Engineer: The target is the putative HTH-type transcriptional regulator YybR from Rhodobacterales: MSRNDLADTLCPVSRAIERVGDPWVLMILREMFMGRRRFEDMQRLTGASPHVLSQRLKRLCADEILEKRAYSNRPARYEYHLTEKGRDLWPVIIMLKAWGDKWLGTDGAVDLRHKTCGNKIVPKVTCPDCAEPLDARDISVDIDPALRAENQARRTGGLQGEGHDRRRASDQNRP

The starting design is an 80-residue minibinder: GEEEEEEELKEFGEEVKSDLFDMIFNLLAETEDEELMMQIDKLYKEAKERLDKAKTKEEFKEIYKDVMEQIEEFEEELEQ

Folding the sequences together gives this model.
Amino acid sequence: MSRNDLADTLCPVSRAIERVGDPWVLMILREMFMGRRRFEDMQRLTGASPHVLSQRLKRLCADEILEKRAYSNRPARYEYHLTEKGRDLWPVIIMLKAWGDKWLGTDGAVDLRHKTCGNKIVPKVTCPDCAEPLDARDISVDIDPALRAENQARRTGGLQGEGHDRRRASDQNRP
Amino acid sequence: GEEEEEEELKEFGEEVKSDLFDMIFNLLAETEDEELMMQIDKLYKEAKERLDKAKTKEEFKEIYKDVMEQIEEFEEELEQ
Repeated sequence: MSRNDLADTLCPVSRAIERVGDPWVLMILREMFMGRRRFEDMQRLTGASPHVLSQRLKRLCADEILEKRAYSNRPARYEYHLTEKGRDLWPVIIMLKAWGDKWLGTDGAVDLRHKTCGNKIVPKVTCPDCAEPLDARDISVDIDPALRAENQARRTGGLQGEGHDRRRASDQNRP
Repeated sequence: GEEEEEEELKEFGEEVKSDLFDMIFNLLAETEDEELMMQIDKLYKEAKERLDKAKTKEEFKEIYKDVMEQIEEFEEELEQ
């Protein structure tokens, strides 16, 4: 199954993974949020080969997550900058860090502090209307009928016709 | 002092490496031609070897000049 198959769906997570679900892309984004702008800095800090990094940077620019800017013309020198679309990936990187800190023994290697109050931050997902912290049990899921049809076609494999989702039938706090 | 001069040389060498490698990597990003990519990768490896062995400011400047000429040649080729 090619990477393009991940984008050929209505599933928003699958479509996002097609764009940024690559280890080197995620490491590039991490370095960008740390303030790196130059190809060489990112190559040295990620450890990716120049060829691999080149391919990933080209794709990130084509997807409008990054933009390439000339900052010198004797000879041409370039920086890469996050777009608004790219900056919206900050929560993804921070949640990966928080998970790694908690479960993989790296707490304290990198501390993030809120500039306003000076405290170490631990990110949380909250409801925008009531500010209640959320976990997966607090969410009900509404699925577009076209996406539900996609999922049913995959489960039946074209021959058996019966999809059943015991999780939907028995679990009032879905996911 | 002598320690200050050694630190200045180390910093100068790292700046030369960083600048040259950044330009070489951006050349690599500008082409899909595998033959040209191999030539640019060869430039990178040769430049790295020379820069890793350099011990004086004069050596760094000489290497910079030589590698810059090759970068400029590749830039001209890519414009075609």

Analyst: Every structure and outcome here comes from computational prediction, not from laboratory measurement.

Engineer: Binder Lys57, in helix 3, has no steady target contact. What affinity change is expected for K57L?

Analyst: None to speak of, so the starting sequence remains the working design. Leu57 makes no steady contact either, which probably explains the tolerance, although binder Tyr64 loses its hydrogen bond to target Arg77.

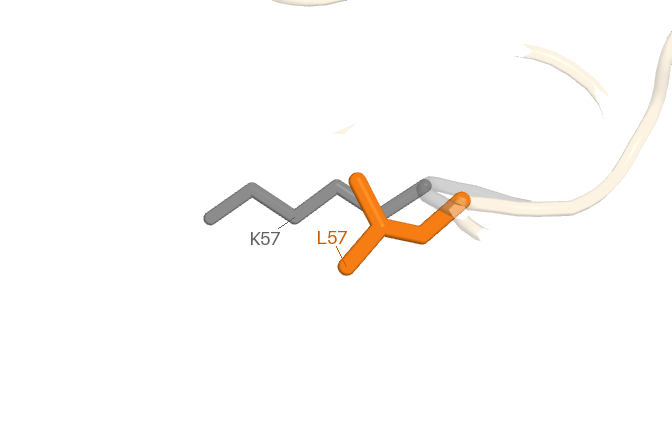
K57L, with the old side chain gray and the new one orange; target residues, blue in close-ups, are too distant to appear. Throughout, dashed lines are the polar contacts of just the one model drawn; the text counts only contacts that most of the models share.

Engineer: Binder Phe25, in helix 1, rests against target Phe39, Glu40, Gln43 and Pro50. Is F25S predicted to outperform the working design?

Analyst: No, it underperforms and is dropped. Ser25 touches only Phe39, the binder shifts, and its Ser18 loses hydrogen bonds to target Arg38 and Glu40. The ring's broad surface seems to support this pose.

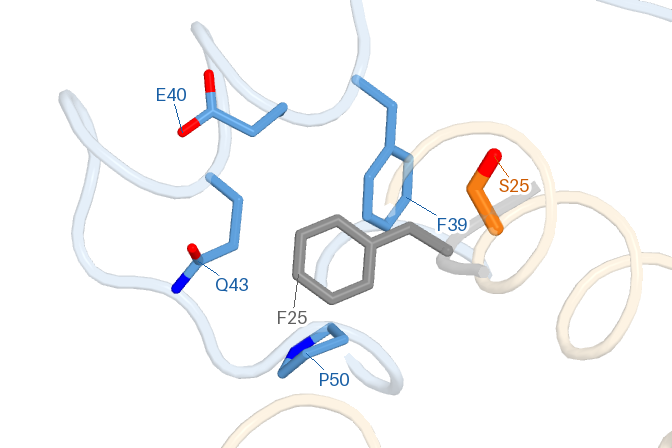
F25S beside target Phe39, Glu40, Gln43 and Pro50.

Engineer: D22Y/F25R/E32D replaces that ring too. Binder Asp22 hydrogen-bonds to the backbone of target Phe39 and Glu40, and binder loop residue Glu32 pairs with target Lys58. Is the variant modelled to bind less or more avidly?

Analyst: Far less avidly, and it is discarded. No reliable bound arrangement emerges, so no single change can be blamed.

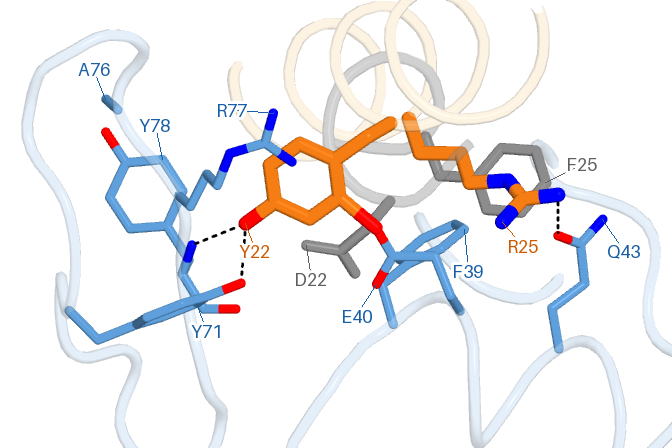
D22Y and F25R with target residues including Phe39, Glu40, Arg77 and Tyr78.

Engineer: Binder Asp19, in helix 1, forms a salt bridge with target Arg77, while binder Lys45, in helix 2, has no lasting contact. Characterise the predicted outcome of D19E/K45Y.

Analyst: Improved binding, making this the working design. Glu19 lies against target Pro75, and Tyr45 against target Pro50. The pose shifts, with binder Ser18 now hydrogen-bonding to Arg77. Aromatic rings often sit well on proline, which may help, but neither change is tested alone.

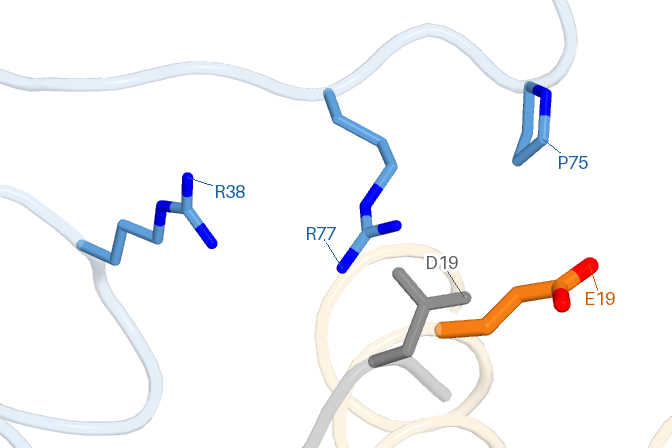
D19E near target Arg38, Pro75 and Arg77.

Engineer: In helix 1, Phe21 now touches target Glu40, Phe25 touches target Phe39, and Asn26 meets target Tyr78 and hydrogen-bonds to the target backbone at Ala76. Is F21L/F25W/N26I expected to gain or lose affinity?

Analyst: To lose a great deal, so it is set aside. The binder cannot be placed with confidence. Isoleucine lacks asparagine's hydrogen-bonding amide and tryptophan adds bulk, but their effects cannot be separated from that of F21L.

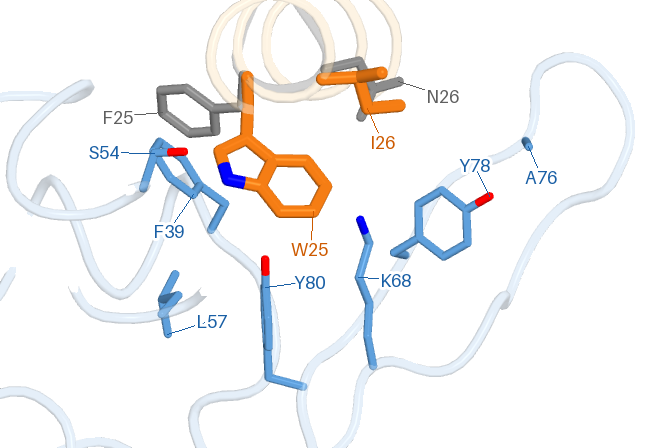
F25W and N26I with target residues including Phe39, Ser54, Ala76 and Tyr78.

Engineer: Binder Met23, in helix 1, leans on target Pro75. What affinity change is expected for M23E?

Analyst: A decrease, so methionine stays. Glu23 finds no steady partner, and binder Asn26 loses its packing against target Tyr78. A charged carboxylate is probably a poor substitute for methionine beside a nonpolar proline ring.

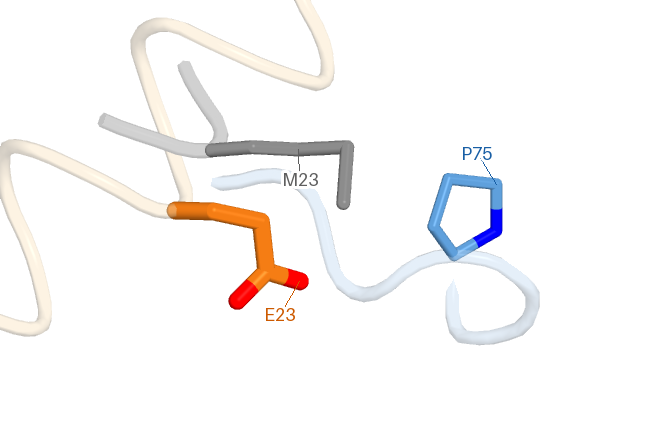
M23E beside target Pro75.

Engineer: Binder Phe25 touches only target Phe39 in the working design. With D19E/K45Y present, is F25S predicted to outperform it?

Analyst: Yes, and it becomes the working design. Ser25 keeps the Phe39 contact and hydrogen-bonds to target Ser54 through both side chain and backbone. The binder resettles: its Ala29 backbone also bonds to Ser54, and its Lys48 pairs with target Glu40, while its Ser18 and Asp22 release target Arg77.

The same change hurt the starting design. Plausibly the ring has less packing to lose after D19E/K45Y, and the hydroxyl can now reach a partner.

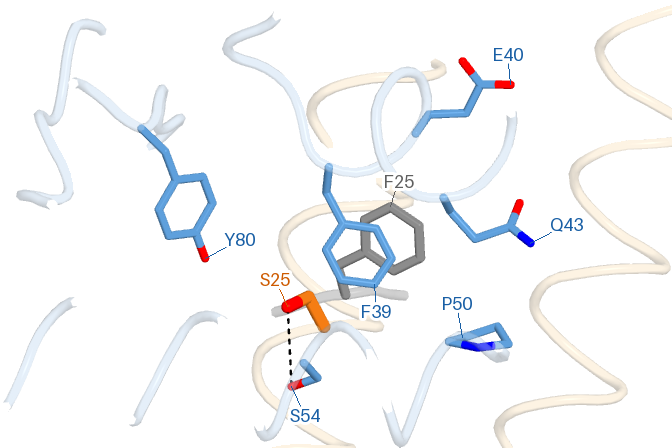
F25S among target residues including Phe39, Pro50 and Ser54.

Engineer: S25L replaces that serine, which contacts target Phe39 and Ser54. Is the variant modelled to bind less or more avidly?

Analyst: Far less avidly, so serine is retained. There is no dependable pose to inspect, but leucine has no hydroxyl to offer Ser54 and may crowd the resettled helix.

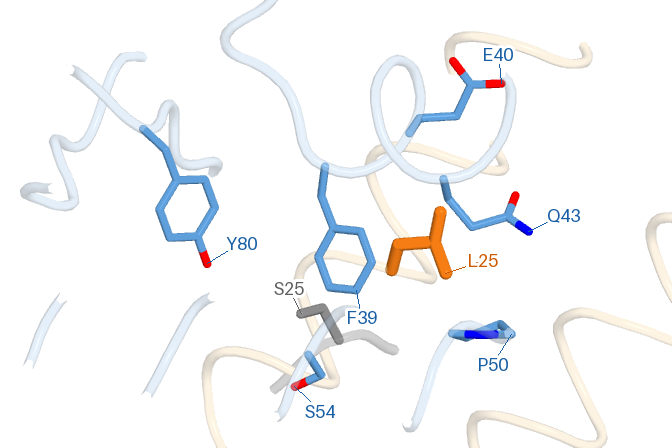
S25L with target residues including Phe39, Ser54 and Tyr80.

Engineer: Along helix 1, Asp22 touches target Tyr78 and bonds to its backbone, Asn26 hydrogen-bonds to target Lys68, and the Ala29 backbone bonds to target Ser54 and Lys58. Characterise the predicted outcome of D22N/N26D/A29M.

Analyst: Improved binding, and all three changes enter the working design. Asn22 keeps the Tyr78 contacts and adds a hydrogen bond from its own backbone. Asp26 forms a salt bridge with Lys68 and a hydrogen bond to Tyr78. Met29 stretches across target Ser54, Leu57 and Lys58. Charge pairing and added nonpolar contact could both contribute, though their shares are unknown.

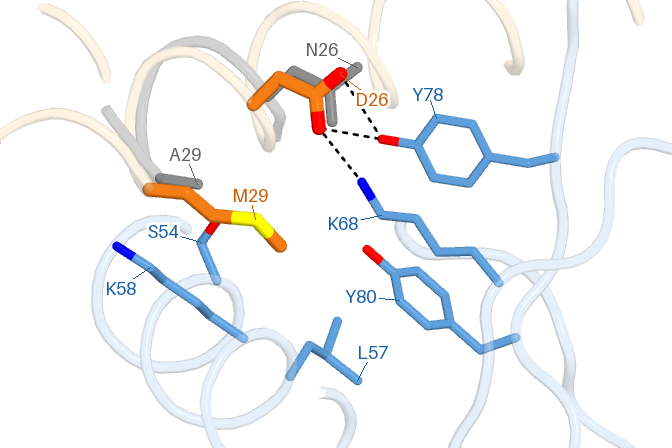
A29M and N26D with target residues including Ser54, Leu57, Lys58, Lys68 and Tyr78.

Engineer: Binder Asn22 holds target Tyr78, and binder Leu28 covers target Pro50, His51 and Ser54. Asp41, in binder helix 2, touches Pro50 and hydrogen-bonds to His51. Is N22Y/L28E/D41Y expected to gain or lose affinity?

Analyst: To lose heavily, and it is not kept. No trustworthy complex is predicted. Two bulky rings replace compact hydrogen-bonding groups and a charge replaces nonpolar packing; any of these could be responsible.

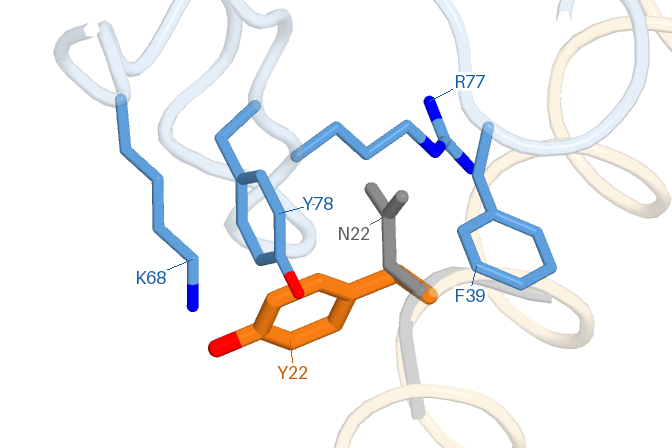
N22Y, laid onto the earlier design's pose, with target Phe39, Lys68, Arg77 and Tyr78.

Engineer: Binder Phe21 sits against target Glu40. What affinity change is expected for F21L alone?

Analyst: A large decrease, so the working design stands. Leu21 still touches Glu40, but the pose moves: binder Ser25 loses its hydrogen bonds to target Ser54, and binder Asn22 its packing against target Tyr78. The cost seems to come from that rearrangement.

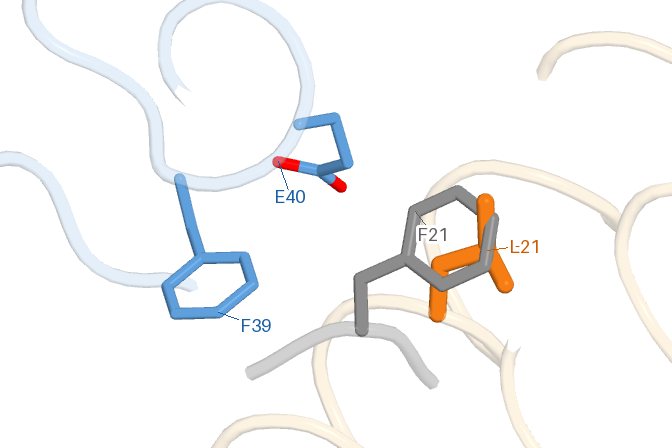
F21L beside target Phe39 and Glu40.

Engineer: Binder Glu15, in helix 1, lies against target Arg77. Is E15S predicted to outperform the working design?

Analyst: No, performance is on par, and glutamate stays. Ser15 touches target Pro75 and hydrogen-bonds to Arg77, apparently an even trade.

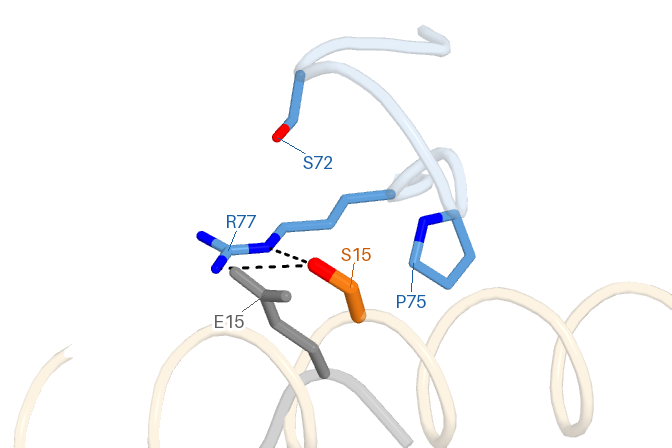
E15S near target Ser72, Pro75 and Arg77.

Engineer: F21A trims binder Phe21, still against target Glu40, to a methyl group. Is the variant modelled to bind less or more avidly?

Analyst: More avidly, and it becomes the working design. Ala21 still touches Glu40. Binder Ser18 gains a hydrogen bond to Glu40 and contact with target Arg38, and binder Glu15 reaches target Tyr71, though binder Tyr44 loses its hydrogen bond to target Gln43. Alanine may give its neighbours room to engage. Size alone cannot be the explanation, however, since leucine fares far worse than the larger phenylalanine.

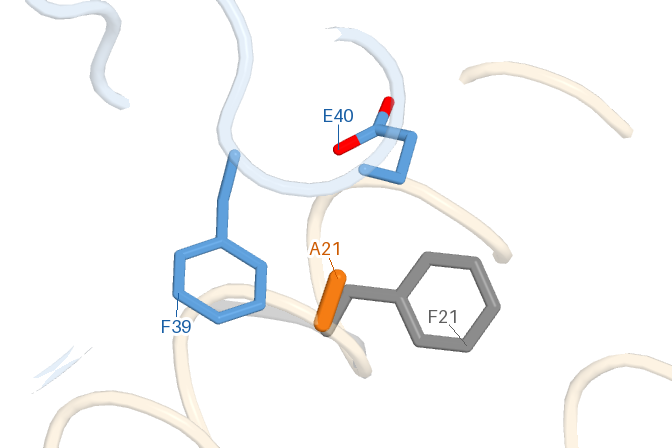
F21A beside target Phe39 and Glu40.

Engineer: Binder Glu15 now pairs with target Arg38 and hydrogen-bonds to target Tyr71. Binder Ala21 meets target Glu40, and Tyr44, in binder helix 2, covers target Phe39, Gln43 and Pro50. Characterise the predicted outcome of E15W/A21Q/Y44W.

Analyst: Severely impaired binding, so it is dropped. The pose shifts, Trp15 has no stable contact, and Trp44 retains only Pro50. Gln21 adds a hydrogen bond to Gln43, but binder Glu19 loses a salt bridge with target Arg74. The lost charge pairs and packing probably outweigh the gains, with no single change isolated.

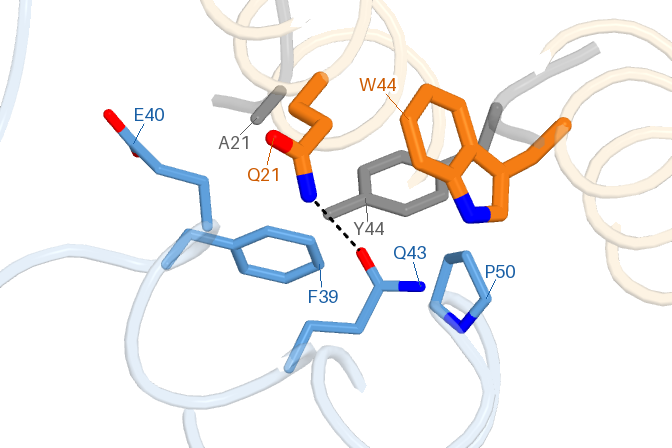
Y44W and A21Q with target Phe39, Glu40, Gln43 and Pro50.

Engineer: Binder Leu28, late in helix 1, nestles against target Pro50, His51 and Ser54, and its backbone bonds to target Gln55. Is L28I expected to gain or lose affinity?

Analyst: To lose a great deal, so leucine remains. Ile28 keeps Pro50 and His51 but loses Ser54 and Gln55, and the distant binder Glu15 releases target Arg38 and Tyr71. Isoleucine branches closer to the backbone, which may disturb how the helix lies on the target.

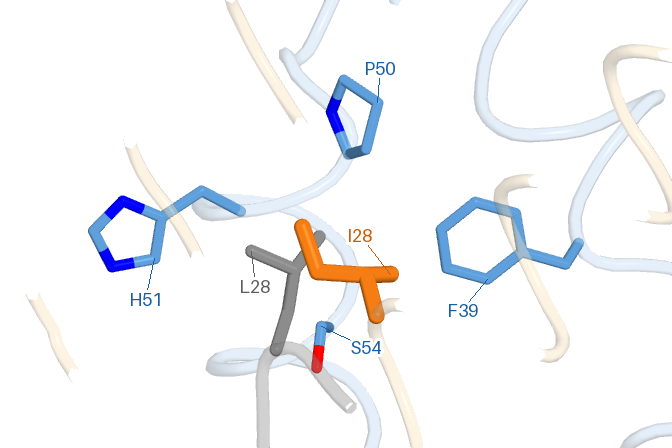
L28I with target Phe39, Pro50, His51 and Ser54.

Engineer: Which design is best overall?

Analyst: The one carrying D19E/F21A/D22N/F25S/N26D/A29M/K45Y, which has a confidently modelled interface and is predicted to bind far better than the start: GEEEEEEELKEFGEEVKSELANMISDLLMETEDEELMMQIDKLYYEAKERLDKAKTKEEFKEIYKDVMEQIEEFEEELEQ

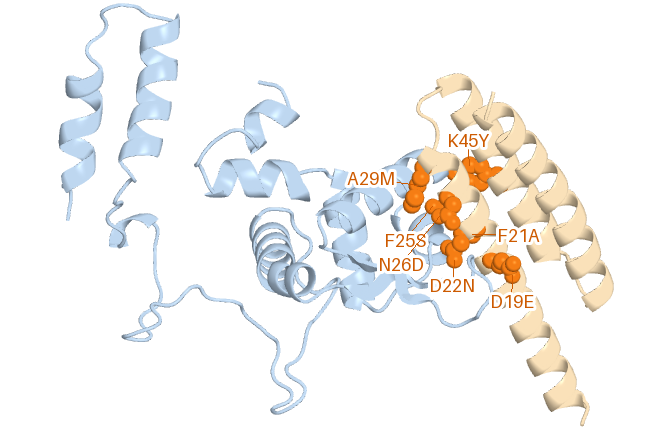
The final complex, with the target pale blue, the binder pale orange and side chains that differ from the start as orange spheres.

Engineer: What does this target want from a binder?

Analyst: The predictions favor a helix 1 that meets the target's basic residues with acids: Glu15 for Arg38, Glu19 for Arg74 and Arg77, and Asp26 for Lys68, although serine is tolerated at 15 before F21A. They also favor alanine at 21 against target Glu40, and compact hydrogen-bonding groups nearby: Asn22 for the target backbone at Ala76 and Tyr78, and Ser25 for target Ser54.

For packing, they favor binder Met23 on target Ala76, binder Leu28 on target Pro50 and His51, and binder Met29 along target Ser54 and Lys58. Helix 2 supplies Asp41 to hydrogen-bond with His51, and Tyr44 and Tyr45 to cover Pro50.

They disfavor leucine at binder positions 21 or 25, glutamate at 23 and isoleucine at 28. Variants with tyrosine at 22 or 41, or tryptophan at 15, 25 or 44, also fare badly, though always alongside other changes. These preferences depend on context: serine at 25 lowers predicted affinity in the starting design and raises it once D19E/K45Y is in place.